Scientist: A phenylalanine on one of the target's strands stands out at this site. The target is a phage tail fibre protein N-terminal domain-containing protein from Phaeobacter.

Its sequence is: MSEPYGFLTNKGRQLEAAALANGTALNVAEIAWGTGARAITGGETSLENETGRAPVIASGIHPDNSSVAFFRHDFAAQDGPYIISEAGLFDAAGNMLAIVTYPVPMPKPLNFALTFDIMVAFSDLENLNINVLTPGSLVPEERRIDTGSGLVGGGDLSGNLNLSLDPGALQTMNDTEHLAMIAGA

The starting 65-residue minibinder is: SILEDIIRNTLGIEVLSSQTLKVKGDPNMEVEIFEVKKDGKEYLLIFLLKRKGDDVHVYAFRLSL

A model of the two together, with the target as the first chain:
């Protein structure tokens, strides 16, 4: 069970292949978000309706899927409000590396801080060197998330975390008993 | 909840059920779970939250496809 994954654009795939072939880094600079809803074709160079953009502050590898990386921006409570139905990754030269659309938009209201990750599938992430060009502050490591039954991926916040529901719990989510099982966490 | 109101009233998405669960070991952390229906499909929206004074921090958002 997982979030919608972003897909590399045609340009992103070219840059991934070049980084792999040359033993160099794929350089990631910014994450952008917007309200577009177009079907992804791979030829995109921009979002349909970009409403904001910020430096990526962190990245990591999904612990349960070694082909998926996340890329992070932290919204402060005062940022927005936004309704996020699309997002994209960009390098410093402005090339769109990846794009994702969300079938249900994510709200970012005022007075809610939001850790916003986009998940991107790569062809050979194990061997790919990813460089985040404008790293910011990470969430302080003294913050810990203890997960119980129904949630996985807990740990301290000094490193990259990936949280997901236990797949067994999600198979019966139309059932009050499954929601109560999550509450046991 | 504020998230439920936004989903239902701002986004115009049908909310079939909602539940708030406590996170073990942290009284300021909770999980809000919404079963929603959009365009004939059902989705599960899961928000992992922490209250910090007057602010709320969403640490994770998950959507079941």
């Amino acid at each position: 069970m997982s979030e919608p994954y972003g897909f590399l654009t045609n340009k992103g795939r070219q840059l991934e292949a070049a980084a792999l072939a040359n033993g160099t880094a794929l350089n990631v600079a910014e994450i952008a978000w917007g309200t577009g809803a177009r079907a992804i074709t791979g030829g995109e160079t921009s979002l349909e309706n970009e409403t904001g953009r910020a430096p990526v502050i962190a990245s990591g590898i999904h612990p349960d899927n070694s082909s998926v990386a996340f890329f992070r921006h932290d919204f402060a409570a005062q940022d927005g409000p936004y309704i996020i139905s699309e997002a994209g990754l960009f390098d410093a030269a402005g090339n769109m590396l990846a794009i994702v659309t969300y079938p249900v938009p994510m709200p970012k209201p005022l007075n809610f801080a939001l850790t916003f990750d986009i998940m991107v599938a790569f062809s050979d992430l194990e061997n790919l060197n990813i460089n985040v060009l404008t790293p910011g502050s990470l969430v302080p490591e003294e913050r810990r998330i203890d997960t119980g039954s129904g949630l996985v991926g807990g740990g301290d916040l000094s490193g990259n975390l990936n949280l997901s529901l236990d797949p067994g719990a999600l198979q019966t989510m139309n059932d009050t008993e499954h929601l109560a099982m999550i509450a046991g966490a | 909840s504020i998230l439920e109101d936004i989903i239902r009233n701002t986004l115009g998405i049908e909310v079939l059920s909602s539940q708030t669960l406590k996170v073990k070991g942290d009284p300021n952390m909770e999980v809000e779970i919404f079963e929603v229906k959009k365009d004939g499909k059902e989705y599960l929206l899961i928000f992992l939250l922490k209250r910090k004074g007057d602010d709320v921090h969403v640490y994770a958002f998950r959507l079941s496809l």

How do they meet?

Colleague: That ring, target Phe112, touches Ile2 and Leu3 of the binder's helix and Val56 and Val58 of its fourth strand, which pairs with the target's strand through backbone hydrogen bonds. All structures and binding effects here come from computation, not measurement.

Scientist: Is binding gained or reduced with V58M?

Colleague: Gained, by a large predicted margin, so this becomes the running best. Methionine keeps valine's backbone bonds to target Ala113 and Thr115 and its contact with Phe112, but leaves Leu114. The binder shifts, bringing its Leu11, Phe47 and Leu49 against target Pro105, Pro107 and Phe112, respectively. The longer, flexible side chain may let this hydrophobic face settle better.

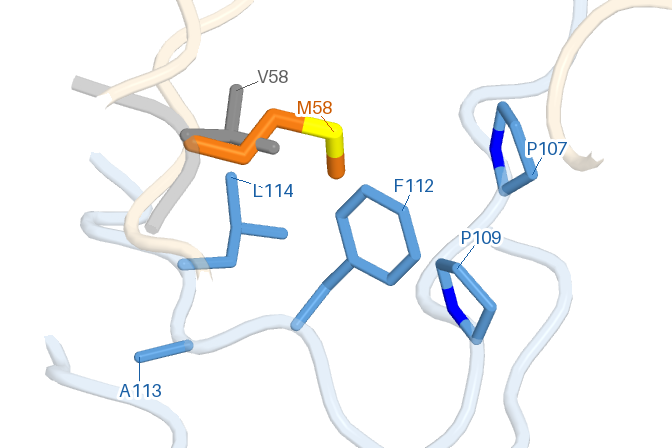
V58M, with the old side chain gray, the new one orange, and target residues including Phe112 and Leu114 blue. Each close-up shows one of several predicted models, with close polar atoms joined by dashes; the text goes by what most predictions agree on, which may be fewer bonds.

Scientist: What is the net effect of adding V23L, in the binder's first strand?

Colleague: Essentially none is predicted, so valine stays. It has no steady partner in this pose, whereas leucine reaches target Leu179, a hydrophobic contact that apparently adds little.

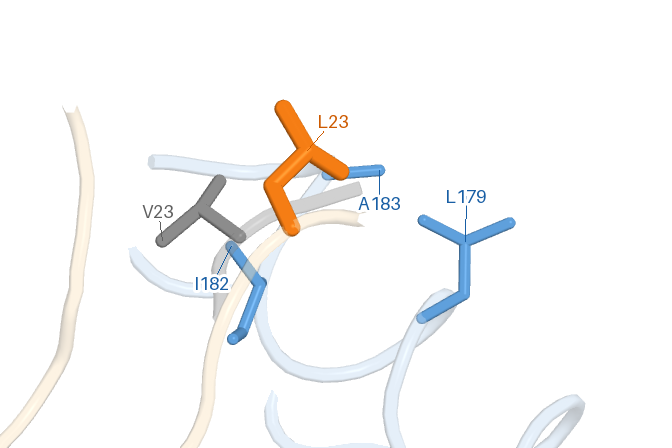
V23L with target Leu179, Ile182 and Ala183.

Scientist: Would L48K, in the third strand, be a gain or a loss?

Colleague: Neither, as modelled, and it isn't kept. The leucine makes no consistent target contact here, and lysine only grazes target Glu142, forming no salt bridge despite their opposite charges.

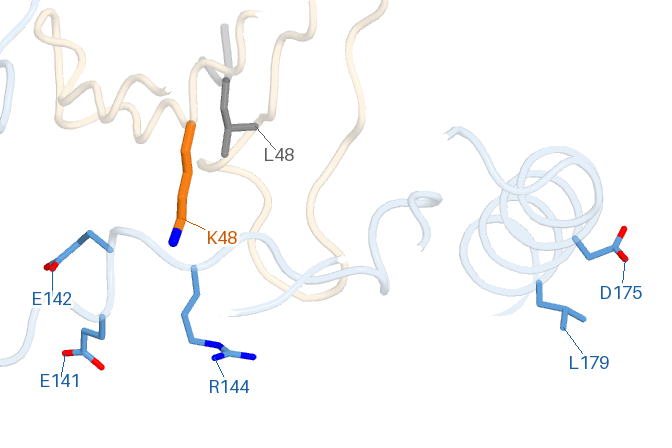
L48K with target Glu141, Glu142 and Arg144.

Scientist: What does K24E do to affinity?

Colleague: It leaves predicted affinity about the same, so lysine remains. Neither side chain at this binder loop position holds on to the target, which may be why reversing the charge matters so little.

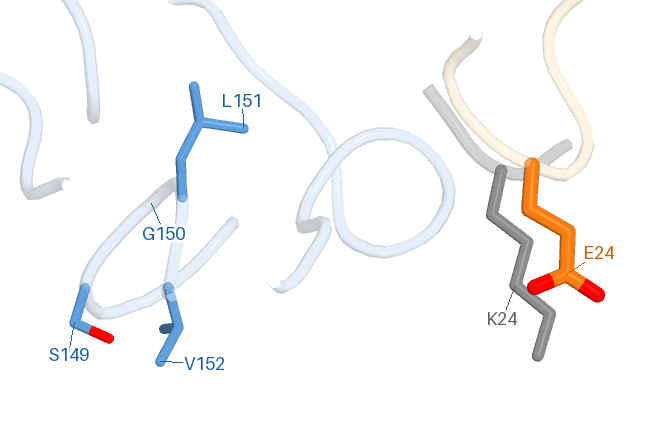
K24E with target Ser149 through Val152.

Scientist: Is binding gained or reduced with R62Y and S64I together, in the fourth strand?

Colleague: Neither; computed binding holds level, and the pair is set aside. Binder Arg62 forms a salt bridge with target Glu3 and lies against Tyr102, Val104 and Met106. Tyrosine retains only the packing and hydrogen bond with Val104. Binder Ser64 rests on target Met1, while isoleucine just brushes Met1 and Ser2. These thinner contacts don't explain the even result.

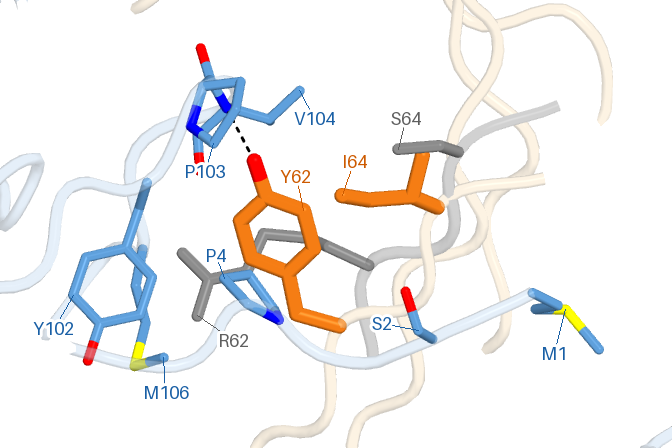
R62Y and S64I with target Met1, Ser2, Tyr102, Val104 and Met106.

Scientist: What is the net effect when the running best takes M58Y?

Colleague: A large loss in predicted binding, so methionine stays. Tyrosine preserves the strand pairing and the contact with target Phe112, adds packing with Pro109, Ala113 and Leu114, and hydrogen-bonds to the Pro107 backbone. But the pose moves, and binder Phe47, Leu49 and Ser64 lose target Pro107, Phe112 and Met1. The rigid ring seems to make its contacts at the expense of others.

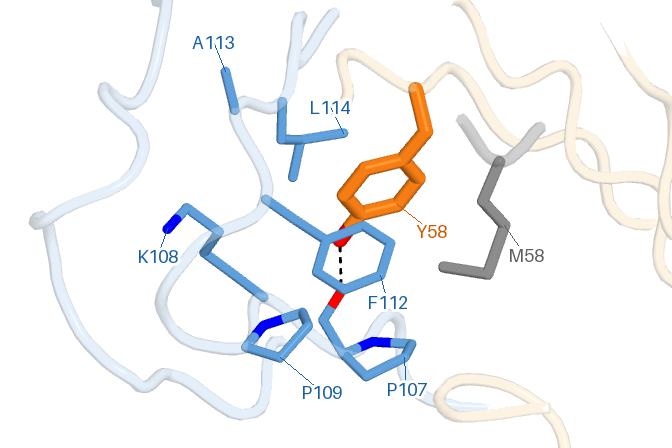
M58Y with target Pro107, Pro109, Phe112 and Leu114.

Scientist: Would L21Y, in the first strand, be a gain or a loss?

Colleague: Neither one is predicted, and leucine is retained. Tyrosine gives up leucine's contact with target Leu157, and binder Leu3 comes away from target Phe112. Neither contact appears essential.

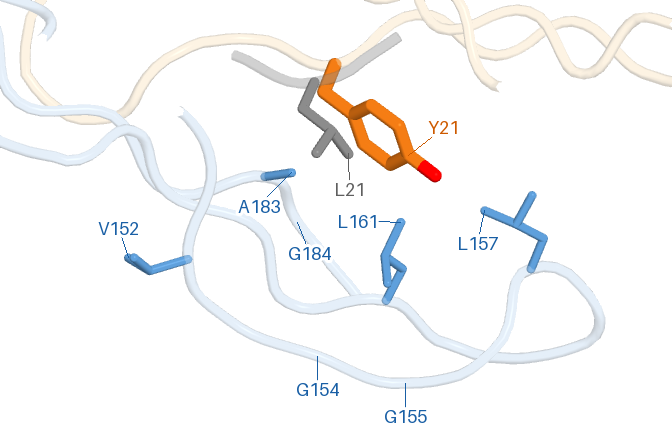
L21Y with target Val152, Leu157 and Leu161.

Scientist: What do Y59K and R62K, both in the fourth strand, do to affinity?

Colleague: They reduce predicted affinity and are dropped. Binder Lys59 touches target Thr115 as tyrosine does, and adds a salt bridge to Asp117, though close to the target's positive Arg72. Binder Lys62 keeps only packing with target Val104, losing arginine's hydrogen bonds and Glu3 salt bridge. Binder Leu11 also leaves target Pro105. This trial can't separate the two replacements.

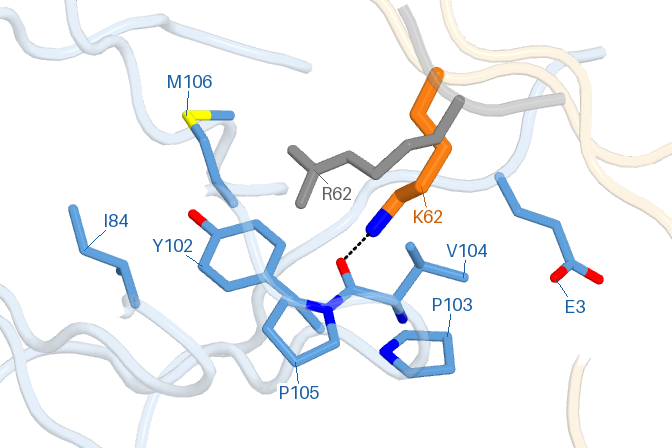
R62K with target Glu3, Tyr102, Val104 and Met106.

Scientist: Is binding gained or reduced with I46S plus M58V?

Colleague: Greatly reduced, the prediction says, so neither is kept. In the third strand, serine loses isoleucine's contact with target Leu165. With valine back, binder Leu11 and Leu49 leave target Pro105 and Phe112, and binder Val56 loses a backbone bond to target Asn111. Binder Phe61 and Leu63 regain their starting contacts, evidently without compensating. The earlier V58M result suggests that removing methionine contributes, though serine may too.

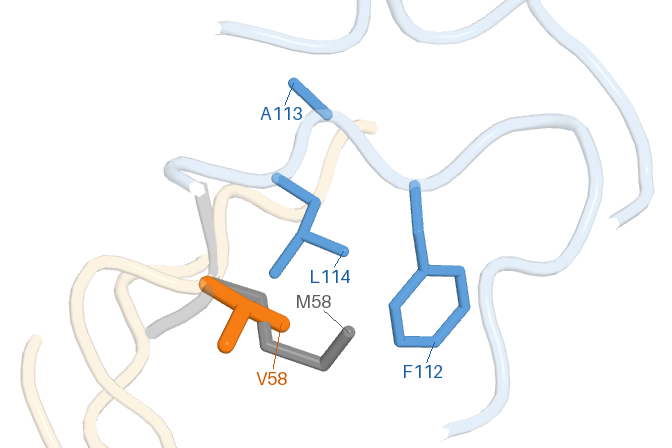
M58V with target Phe112, Ala113 and Leu114.

Scientist: What is the net effect of I33L with K38E, in the second strand?

Colleague: A large net loss in computed binding, so the running best stands. There, binder Ile33 touches target Leu157, while binder Lys38 lies against target Pro103 and Val104 and hydrogen-bonds to the Pro103 backbone. Glutamate can't donate that bond, which is one possible cause. However, the variant can't be placed reliably, so its contacts are unknown, and either replacement could be responsible.

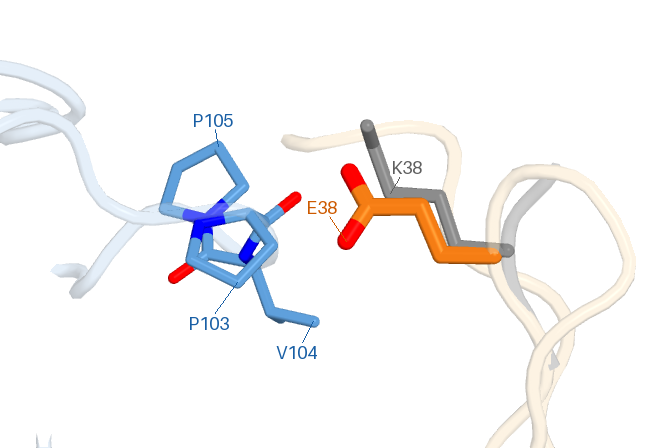
K38E overlaid on the earlier pose, with target Pro103, Val104 and Pro105.

Scientist: Would V23Q with Y59K be a gain or a loss?

Colleague: Neither, by prediction, and they aren't carried forward. Glutamine, like valine, finds no steady partner. Binder Lys59 again keeps target Thr115 and bridges to Asp117 near Arg72, where attraction and repulsion may offset each other. This hints that R62K drives the earlier pair's loss, although the tolerated Tyr62 variant also lacks the bridge to target Glu3.

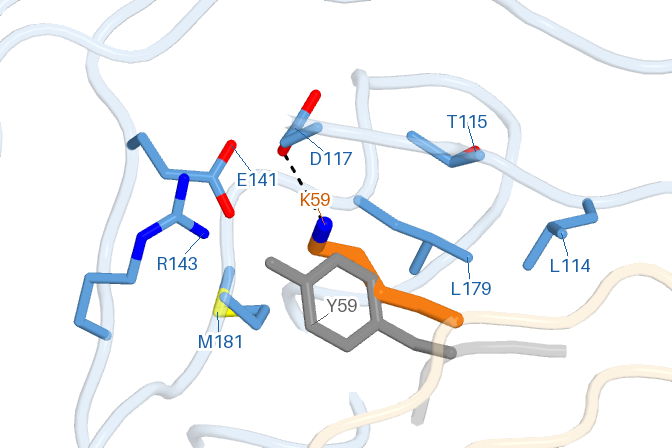
Y59K with target Thr115, Asp117 and Arg143.

Scientist: What do H57Y and Y59R do to affinity?

Colleague: They raise predicted affinity, giving a new running best. On the fourth strand, binder Tyr57 keeps histidine's contact with target Ala113 and also reaches Glu142 and Arg143. Binder Arg59 still touches target Thr115, now bonds to its backbone, meets Ile145 and forms a salt bridge with Asp117, despite nearby Arg72. Binder Lys50 gains hydrogen bonds to the backbone of target Glu141 and Arg144, while binder Leu11 and Ser64 lose contacts. The wider polar network plausibly helps, but the credit belongs to the pair.

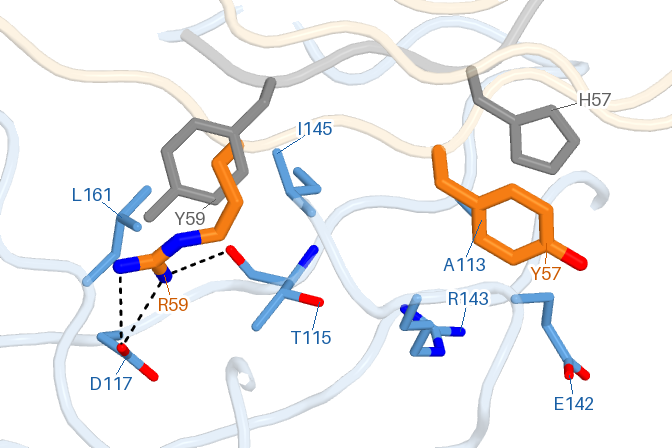
H57Y and Y59R with target Ala113, Thr115, Asp117, Glu142 and Arg143.

Scientist: Is binding gained or reduced with R59Q?

Colleague: Reduced, as modelled, so arginine stays. Glutamine only skims target Thr115, Arg143 and Arg144, losing the Asp117 salt bridge and the bond to the Thr115 backbone. Binder Lys50 loses its new bonds too. Since lysine brings no evident benefit here, arginine's reach and hydrogen bonding probably matter beyond its charge.

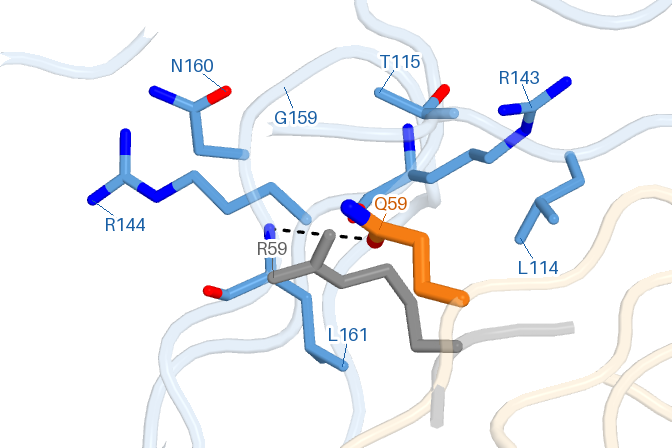
R59Q with target Thr115, Arg143 and Arg144.

Scientist: What is the net effect of V56L?

Colleague: A net loss in predicted binding, and valine remains. Leucine still touches target Phe112 and pairs with Ala113, but the backbone bond to Asn111 goes. Binder Lys50 loses its bonds as well, although binder Lys38 picks up target Pro105. Valine, smaller and beta-branched, may hold this end of the strand in better alignment.

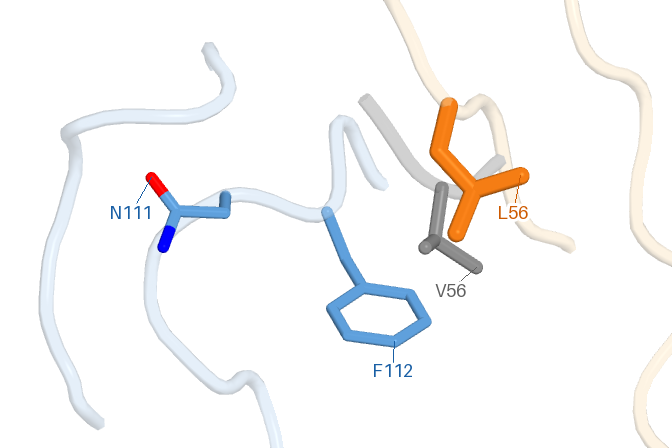
V56L with target Asn111 and Phe112.

Scientist: Would V23F with Y57R be a gain or a loss?

Colleague: A predicted loss, so both are discarded. In the running best, binder Val23 now touches target Thr147 and Leu151; phenylalanine keeps only Leu151. Binder Arg57 retains target Ala113 but trades tyrosine's Glu142 and Arg143 contacts for an Asp74 salt bridge and a Thr115 hydrogen bond. Binder Lys50 and Val56 lose bonds to target Arg144 and Asn111. Either replacement may be at fault.

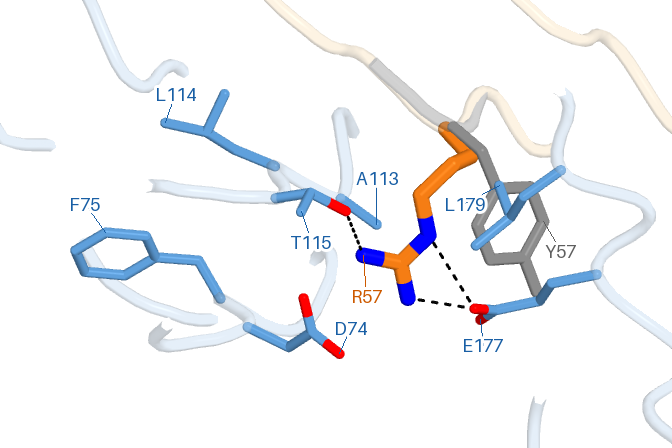
Y57R with target Asp74, Ala113 and Thr115.

Scientist: What does D55I, in the fourth strand, do to affinity?

Colleague: It raises computed affinity and joins the running best. Both side chains sit against target Ala77, whose methyl group probably suits nonpolar isoleucine better than a charged carboxylate. The pose holds, and binder Leu3 and Phe61 gain contacts with target Pro109 and Glu3.

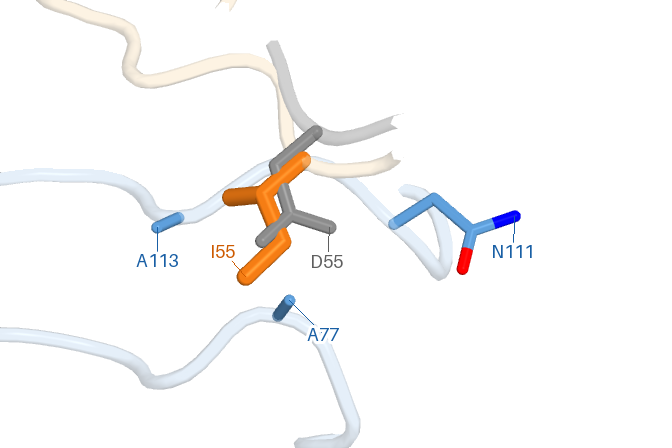
D55I with target Ala77, Asn111 and Ala113.

Scientist: Which design is best overall?

Colleague: The one carrying D55I, H57Y, V58M and Y59R. It is predicted to bind far better than the start, with a confidently modelled interface.

Its sequence is: SILEDIIRNTLGIEVLSSQTLKVKGDPNMEVEIFEVKKDGKEYLLIFLLKRKGDIVYMRAFRLSL

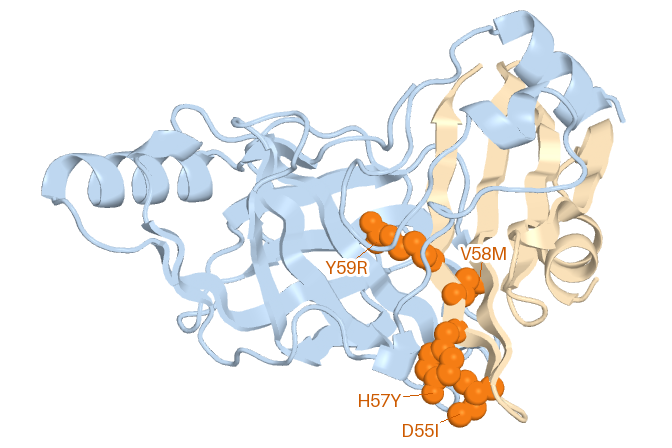
The whole final complex, with the target pale blue, the binder pale orange and side chains that differ from the start as orange spheres.

Scientist: So what does this target want from a binder?

Colleague: The predictions favor a strand paired with target Asn111, Ala113 and Thr115, with hydrophobic packing around Phe112 and Pro107. Along that binder strand, they favor nonpolar isoleucine at 55, compact valine at 56 and flexible methionine at 58. They also favor tyrosine at 57 together with arginine at 59, reaching target Glu142, Arg143 and Asp117. Binder positions 21, 23, 24 and 48 appear tolerant of the single replacements tried, though all touch the target in the final pose.

They disfavor valine or tyrosine at binder position 58, leucine at 56 and glutamine at 59. Keeping binder Lys38, Ile46 and Arg62 looks prudent, but that evidence comes only from paired replacements. An added salt bridge or a bigger ring is not enough by itself: the side chains favored here fit while leaving the strand pairing and the packing around target Phe112 intact.